# Side-chain requirements for a minibinder against an SCP2 domain-containing protein

The binder covered a mostly helical surface of an SCP2 domain-containing protein from Saccharomycetales. This surface combined a hydrophobic patch with the edge of a strand and several polar residues, many of them lysines.

Target sequence: MSFKSEPLLQGIADTLSKNEALKERTLQKTRAIFVFNVKNKEGKAKAWALDLKKAGTLTELKSTEELEELKPDATITIKDGDLRSLIRGKSNPQKLFMSGKLKIKGNVAKAASIETVLKSTRPAKSKL

Starting minibinder, 88 residues: SVDERRVRALRREFVRLLDKYGVDFLEFLERAPEGLRAEIKRVYIRLMRQLQEMRQKNDNGEPIPEELYRRIMRTFREYAALMKEVLG

The target's Phe97, Met98, Val108 and Ala109 formed the hydrophobic patch, while Gln94, Lys95, Lys103, Glu115 and Lys119 offered polar partners. All structures and binding effects described here were predicted by computation, not measured. Each trial introduced one mutation into the template, meaning the best design up to that point.

## R55F

Binder Arg55, in helix 3, hydrogen-bonded to the backbone of target Phe97. Once R55F was in the sequence, predicted affinity was far higher. The new ring packed against target Phe97 and Met98, suggesting that covering this nonpolar surface was worth more than the hydrogen bond. R55F entered the template.

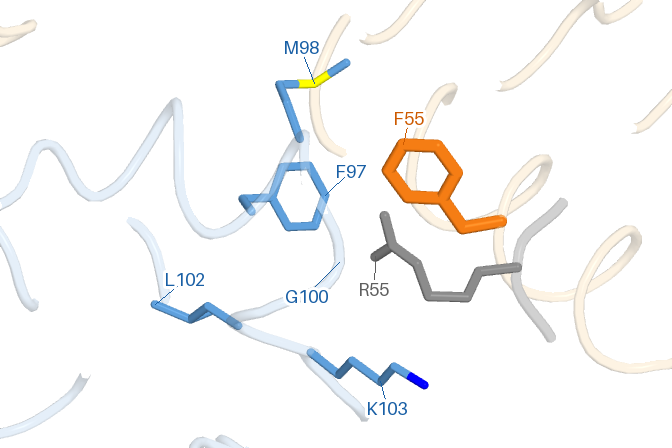
R55F with target Phe97, Met98 and Lys103, showing the old side chain in gray, the new one in orange and target residues in blue. Only one of the repeated predictions is pictured each time, with dashes for its possible hydrogen bonds; the discussion ignores those that don't recur across predictions.

## D19L

Binder Asp19, in helix 1, formed a salt bridge with target Lys95. In modelled binding, the D19L variant was severely impaired. Leucine found no lasting contact with the target, so the lost charge pair probably went uncompensated. Asp19 was retained.

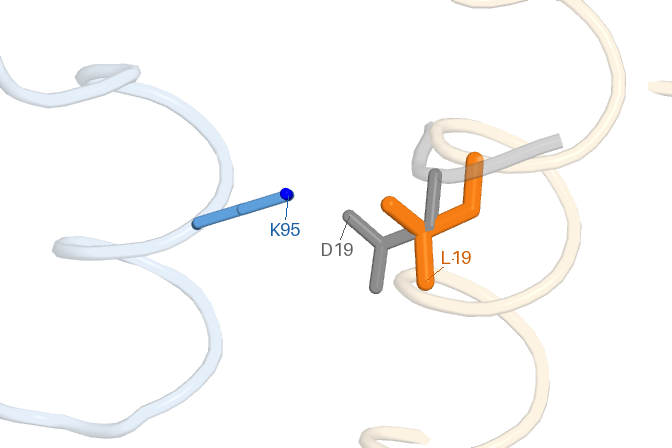
D19L with target Lys95.

## D24N

Binder Asp24, in the loop after helix 1, only grazed target Asn92 and Gln94 in this template. The binder bearing D24N was predicted to perform like the template. Asn24 hydrogen-bonded to target Glu115, and the binder's Phe25 backbone to target Gln94. These bonds may have merely replaced bonds to water, and the mutation was not kept.

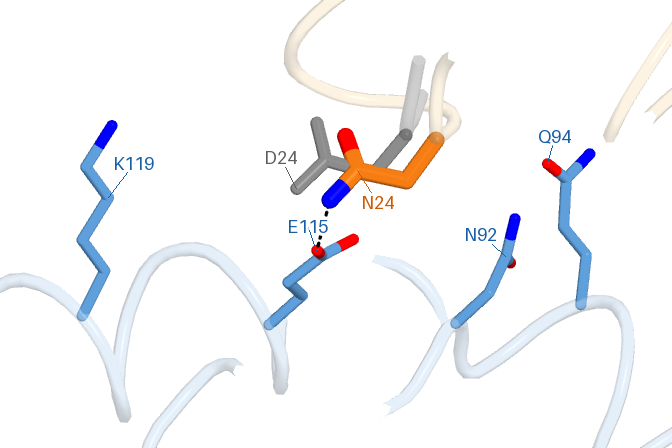
D24N with target Asn92, Gln94, Glu115 and Lys119.

## Q52W

Binder Gln52, in helix 3, hydrogen-bonded to the target backbone at Ile104 and Gly106 and lay against Val108. Carrying Q52W, the binder formed a weaker computed interaction than the template did. Tryptophan touched target Phe97, Ile104 and Val108 and kept the Ile104 bond, but lost the one to Gly106. The added packing apparently could not replace the fit of glutamine's amide, so Gln52 stayed.

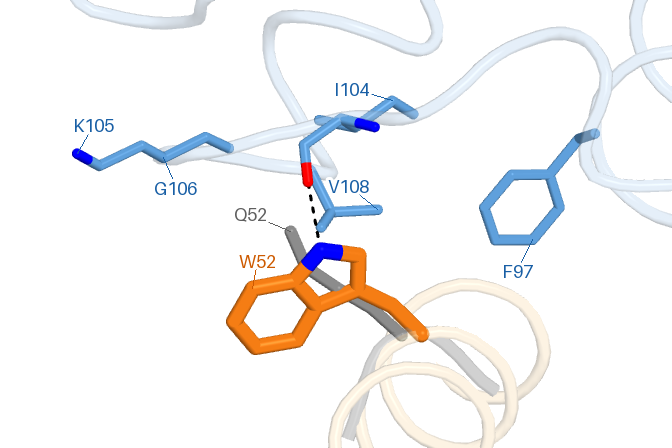
Q52W with target Phe97, Ile104, Gly106 and Val108.

## F14I

Binder Phe14, in helix 1, rested on target Met98. The prediction flagged F14I as probably looser than the template, and it was dropped. Isoleucine still touched Met98, and the binder's Phe25 backbone gained a hydrogen bond to target Gln94. The contacts did not explain the loss, although a shorter, β-branched side chain may have filled the space less well.

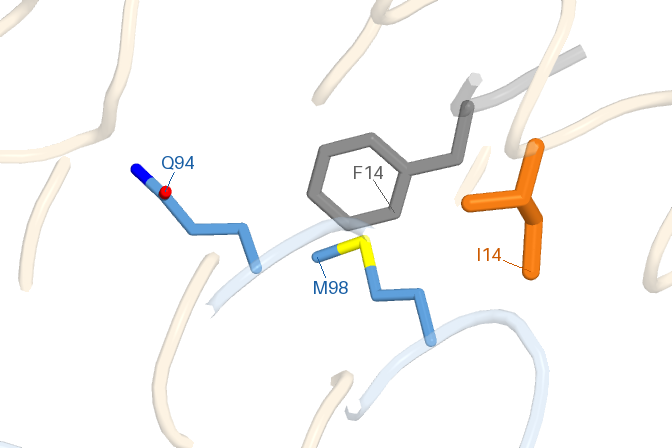
F14I with target Gln94 and Met98.

## F55M

Binder Phe55 lay across target Phe97 and Met98. With F55M in place, expected affinity was lower. Methionine reached only Met98, and the hydrogen bond to target Gln94 passed from binder Tyr79 to Tyr44. A flexible chain probably covered the patch less fully than the ring, which was retained.

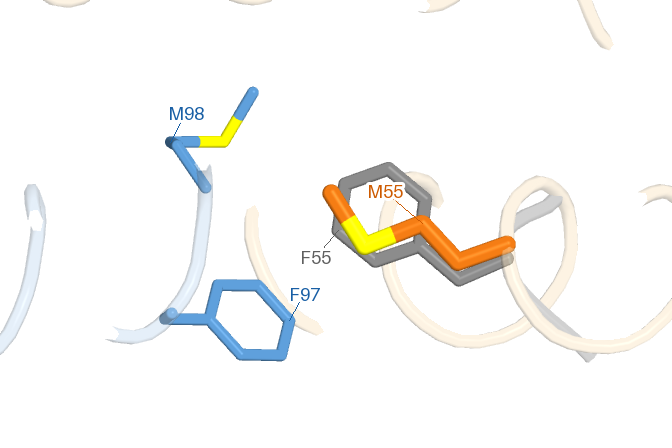
F55M with target Phe97 and Met98.

## D59P

Binder Asp59, late in helix 3, made marginal contact with target Lys103. Predicted binding of the D59P variant was impaired, and Asp59 stayed. Proline had no stable target contact. Lacking both a negative charge and a backbone NH, it may have removed an attraction to Lys103 or disturbed the helix.

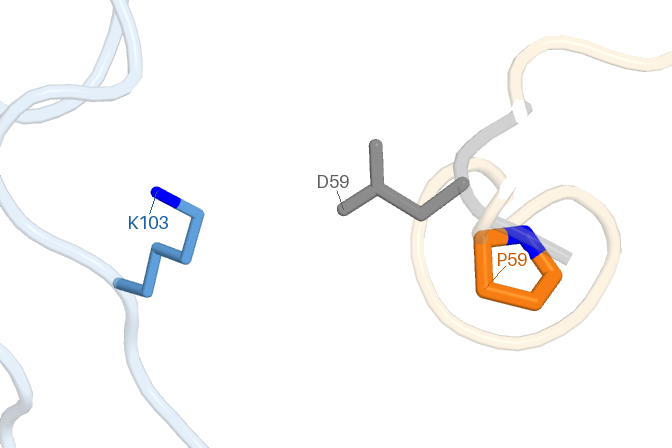
D59P with target Lys103.

## L10V

Binder Leu10, in helix 1, scarcely reached target Met98. The binder bearing L10V performed like the template in the prediction and was not carried forward. Valine's contact was equally faint, suggesting that this position contributed little to the interface.

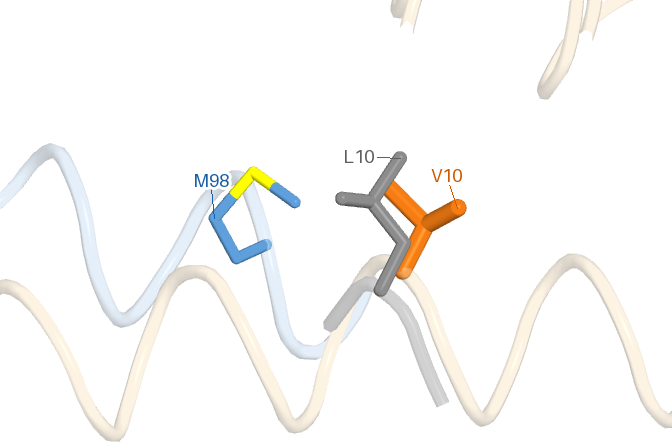
L10V with target Met98.

## I45K

Binder Ile45, in helix 3, sat against target Ala109. With I45K, the modelled interaction was far weaker than the template's, and the mutation was discarded. Lysine still touched Ala109, but binder Arg49 lost its packing against target Val108. Placing a charge on a nonpolar surface was the likely cost.

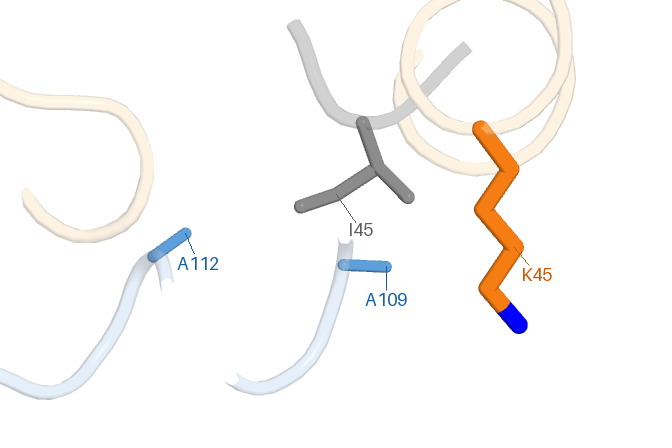
I45K with target Ala109 and Ala112.

## M48I

Binder Met48, in helix 3, contacted target Phe97 and Val108. M48I was flagged as probably indistinguishable from the template in computed binding. Isoleucine kept both contacts, so either hydrophobic shape appeared to serve. The template kept methionine.

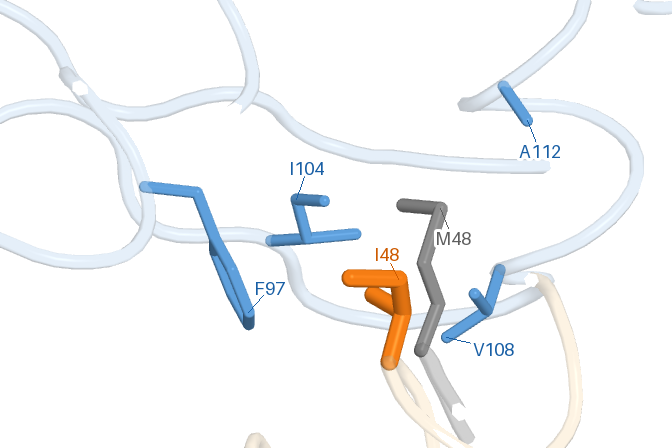
M48I with target Phe97, Ile104, Val108 and Ala112.

## L26V

Binder Leu26, in helix 2, lay along target Glu115 and Lys119. After L26V was introduced, predicted affinity was essentially unchanged. Valine touched the same residues, whose flexible side chains may have accommodated its smaller size. Leu26 remained.

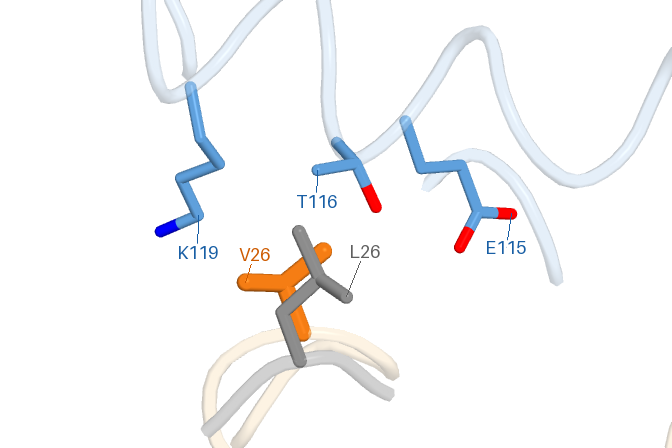
L26V with target Glu115, Thr116 and Lys119.

## I45E

Binder Ile45 provided a nonpolar contact with target Ala109. The I45E variant showed impaired binding in the model and was set aside. Glutamate still touched Ala109, binder Asp24 came against target Glu115, and binder Tyr44 replaced Tyr79 in bonding to target Gln94. Both charges thus fared poorly at position 45, probably because each had to shed water. Lysine's larger penalty may have reflected the lysine-rich target surface.

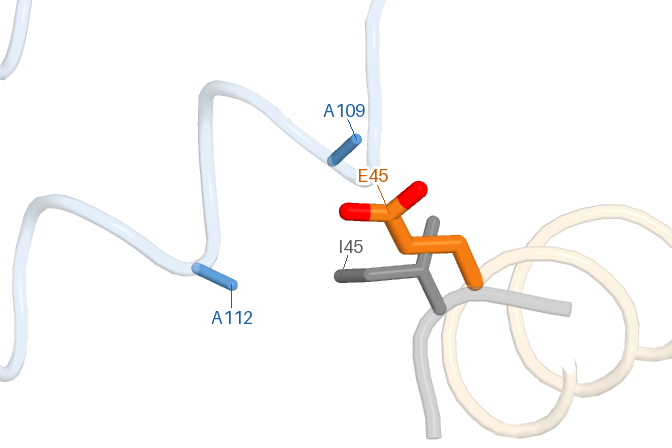
I45E with target Ala109 and Ala112.

## F55L

The ring of binder Phe55 spanned target Phe97 and Met98. The binder bearing F55L was predicted to underperform the template. Leucine contacted only Phe97, and binder Tyr79 lost its hydrogen bond to target Gln94. Like methionine, leucine seemed an incomplete substitute for a broad aromatic face, and Phe55 stayed.

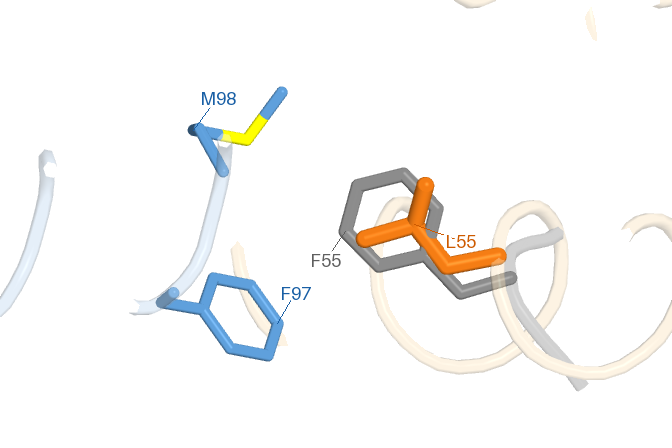
F55L with target Phe97 and Met98.

## F14M

Binder Phe14 packed against target Met98. Carrying F14M, the binder formed a stronger predicted interaction than the template. Methionine kept that contact, while binder Val15 gained target Ser99, binder Leu18 gained Met98, and binder Phe55 lost Met98. An unbranched, flexible side chain may have let helix 1 settle in a way that phenylalanine and isoleucine did not. F14M joined R55F in the template.

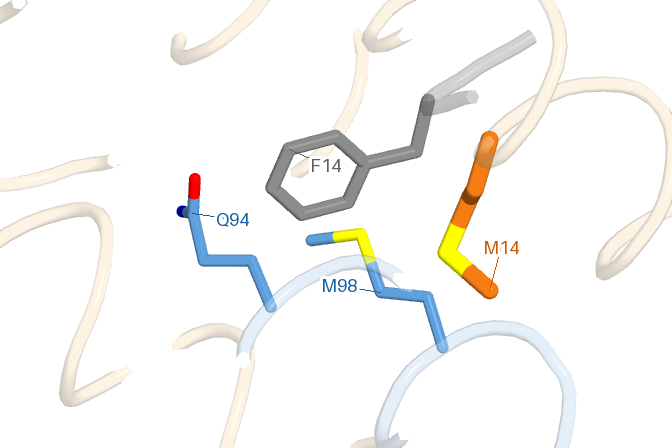
F14M with target Gln94 and Met98.

## Y44L

Binder Tyr44, in helix 3, leaned on target Gln94. The computation marked Y44L as probably no different from the template, and it was not adopted. Leucine preserved the packing. Hydrogen bonds appeared from binder Arg11 to the target's Ser99 backbone and from the binder's Phe25 backbone to Gln94, while binder Tyr79 lost its bond to Gln94. These changes may have offset one another.

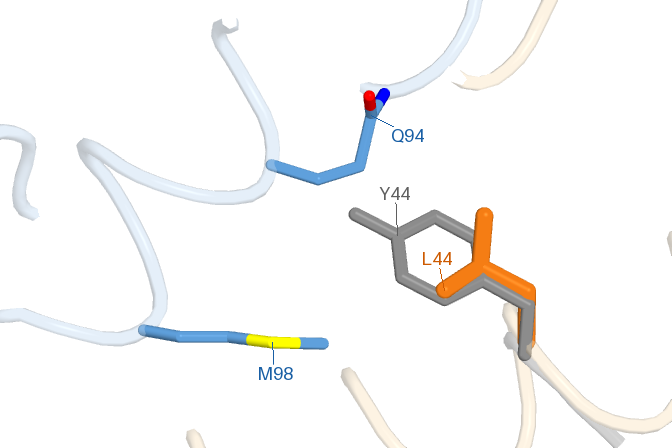
Y44L with target Gln94 and Met98.

## F25W

Binder Phe25, in helix 2, also packed against target Gln94. Once F25W was present, computed affinity was lower, so Phe25 stayed. Tryptophan kept the contact, and binder Leu26 gained one with target Lys119. The contacts left the decline unexplained, though the larger ring may have been harder to accommodate.

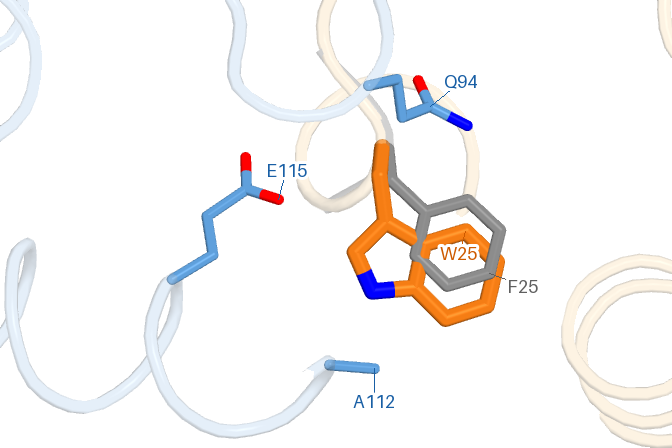
F25W with target Gln94, Ala112 and Glu115.

## L18K

Binder Leu18, in helix 1, nestled against target Gln94, Lys95 and Met98. Predicted binding of the L18K variant was greatly impaired, and leucine was retained. No reliable bound arrangement emerged, so new contacts could not be assigned. Lysine would plausibly have buried a positive charge close to target Lys95.

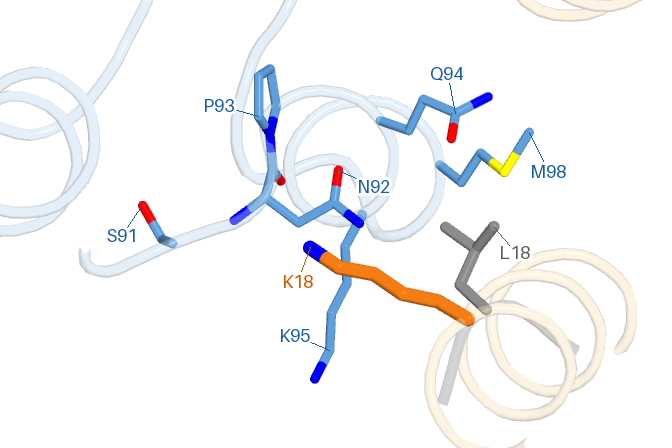
L18K laid onto the template's pose, with target Asn92, Gln94, Lys95 and Met98.

## D24T

Binder Asp24 now lay against target Glu115, bringing like charges together. The binder bearing D24T outperformed the template in the prediction. Threonine packed against target Asn92 and Glu115 and hydrogen-bonded to the latter, while binder Phe25 lost its packing against target Gln94. Relief of repulsion probably helped, but asparagine had also removed the charge and bonded to Glu115 without benefit. The difference may have come from threonine's fit against Asn92, or from the change of template between those trials. D24T was carried forward.

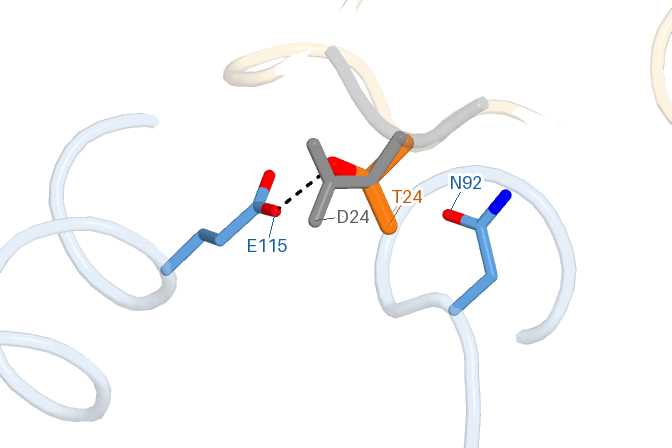
D24T with target Asn92 and Glu115.

## F25Y

In this template, binder Phe25 only brushed target Gln94 and Glu115. F25Y was flagged as probably equal to the template in predicted binding and was not kept. Tyrosine packed against Gln94. An added hydroxyl was apparently tolerated where tryptophan's larger ring system had not been.

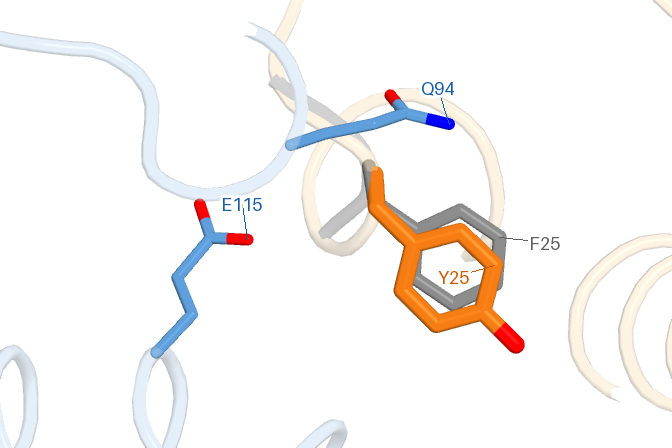
F25Y with target Gln94 and Glu115.

## The design combining R55F, F14M and D24T

The best design carried R55F, F14M and D24T. It ranked far above the starting design in predicted binding, and its interface was modelled with confidence.

Final sequence: SVDERRVRALRREMVRLLDKYGVTFLEFLERAPEGLRAEIKRVYIRLMRQLQEMFQKNDNGEPIPEELYRRIMRTFREYAALMKEVLG

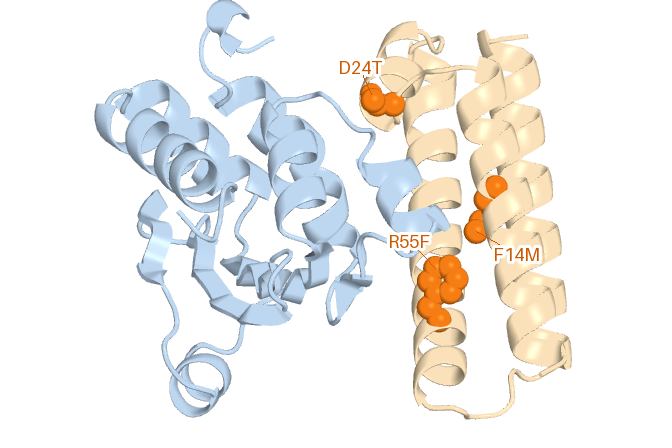
The whole final complex, with the target in pale blue, the binder in pale orange and the mutated side chains Met14, Thr24 and Phe55 as orange spheres.

## What the target wanted from a binder

The predictions favored nonpolar cover for target Phe97, Met98, Val108 and Ala109. On binder helix 3, this meant phenylalanine at position 55 over arginine, methionine or leucine, isoleucine at 45, and either methionine or isoleucine at 48. On helix 1, it meant leucine at 18 and flexible methionine at 14 over phenylalanine or isoleucine.

Around that core, the predictions favored matched polar groups: binder Asp19 for target Lys95, binder Gln52 for the target backbone at Ile104 and Gly106, and binder Thr24 for target Asn92 and Glu115. The final model also paired binder Glu30, Asp59 and Tyr79 with target Lys119, Lys103 and Gln94, respectively, although positions 30 and 79 were never varied. Binder positions 10, 26 and 44 tolerated the smaller hydrophobic residues tried.

The changes to avoid, by predicted cost, were chiefly lysine at binder position 18 or 45 and loss of the Asp19 salt bridge, followed by glutamate at 45, tryptophan at 25 or 52, and proline at 59.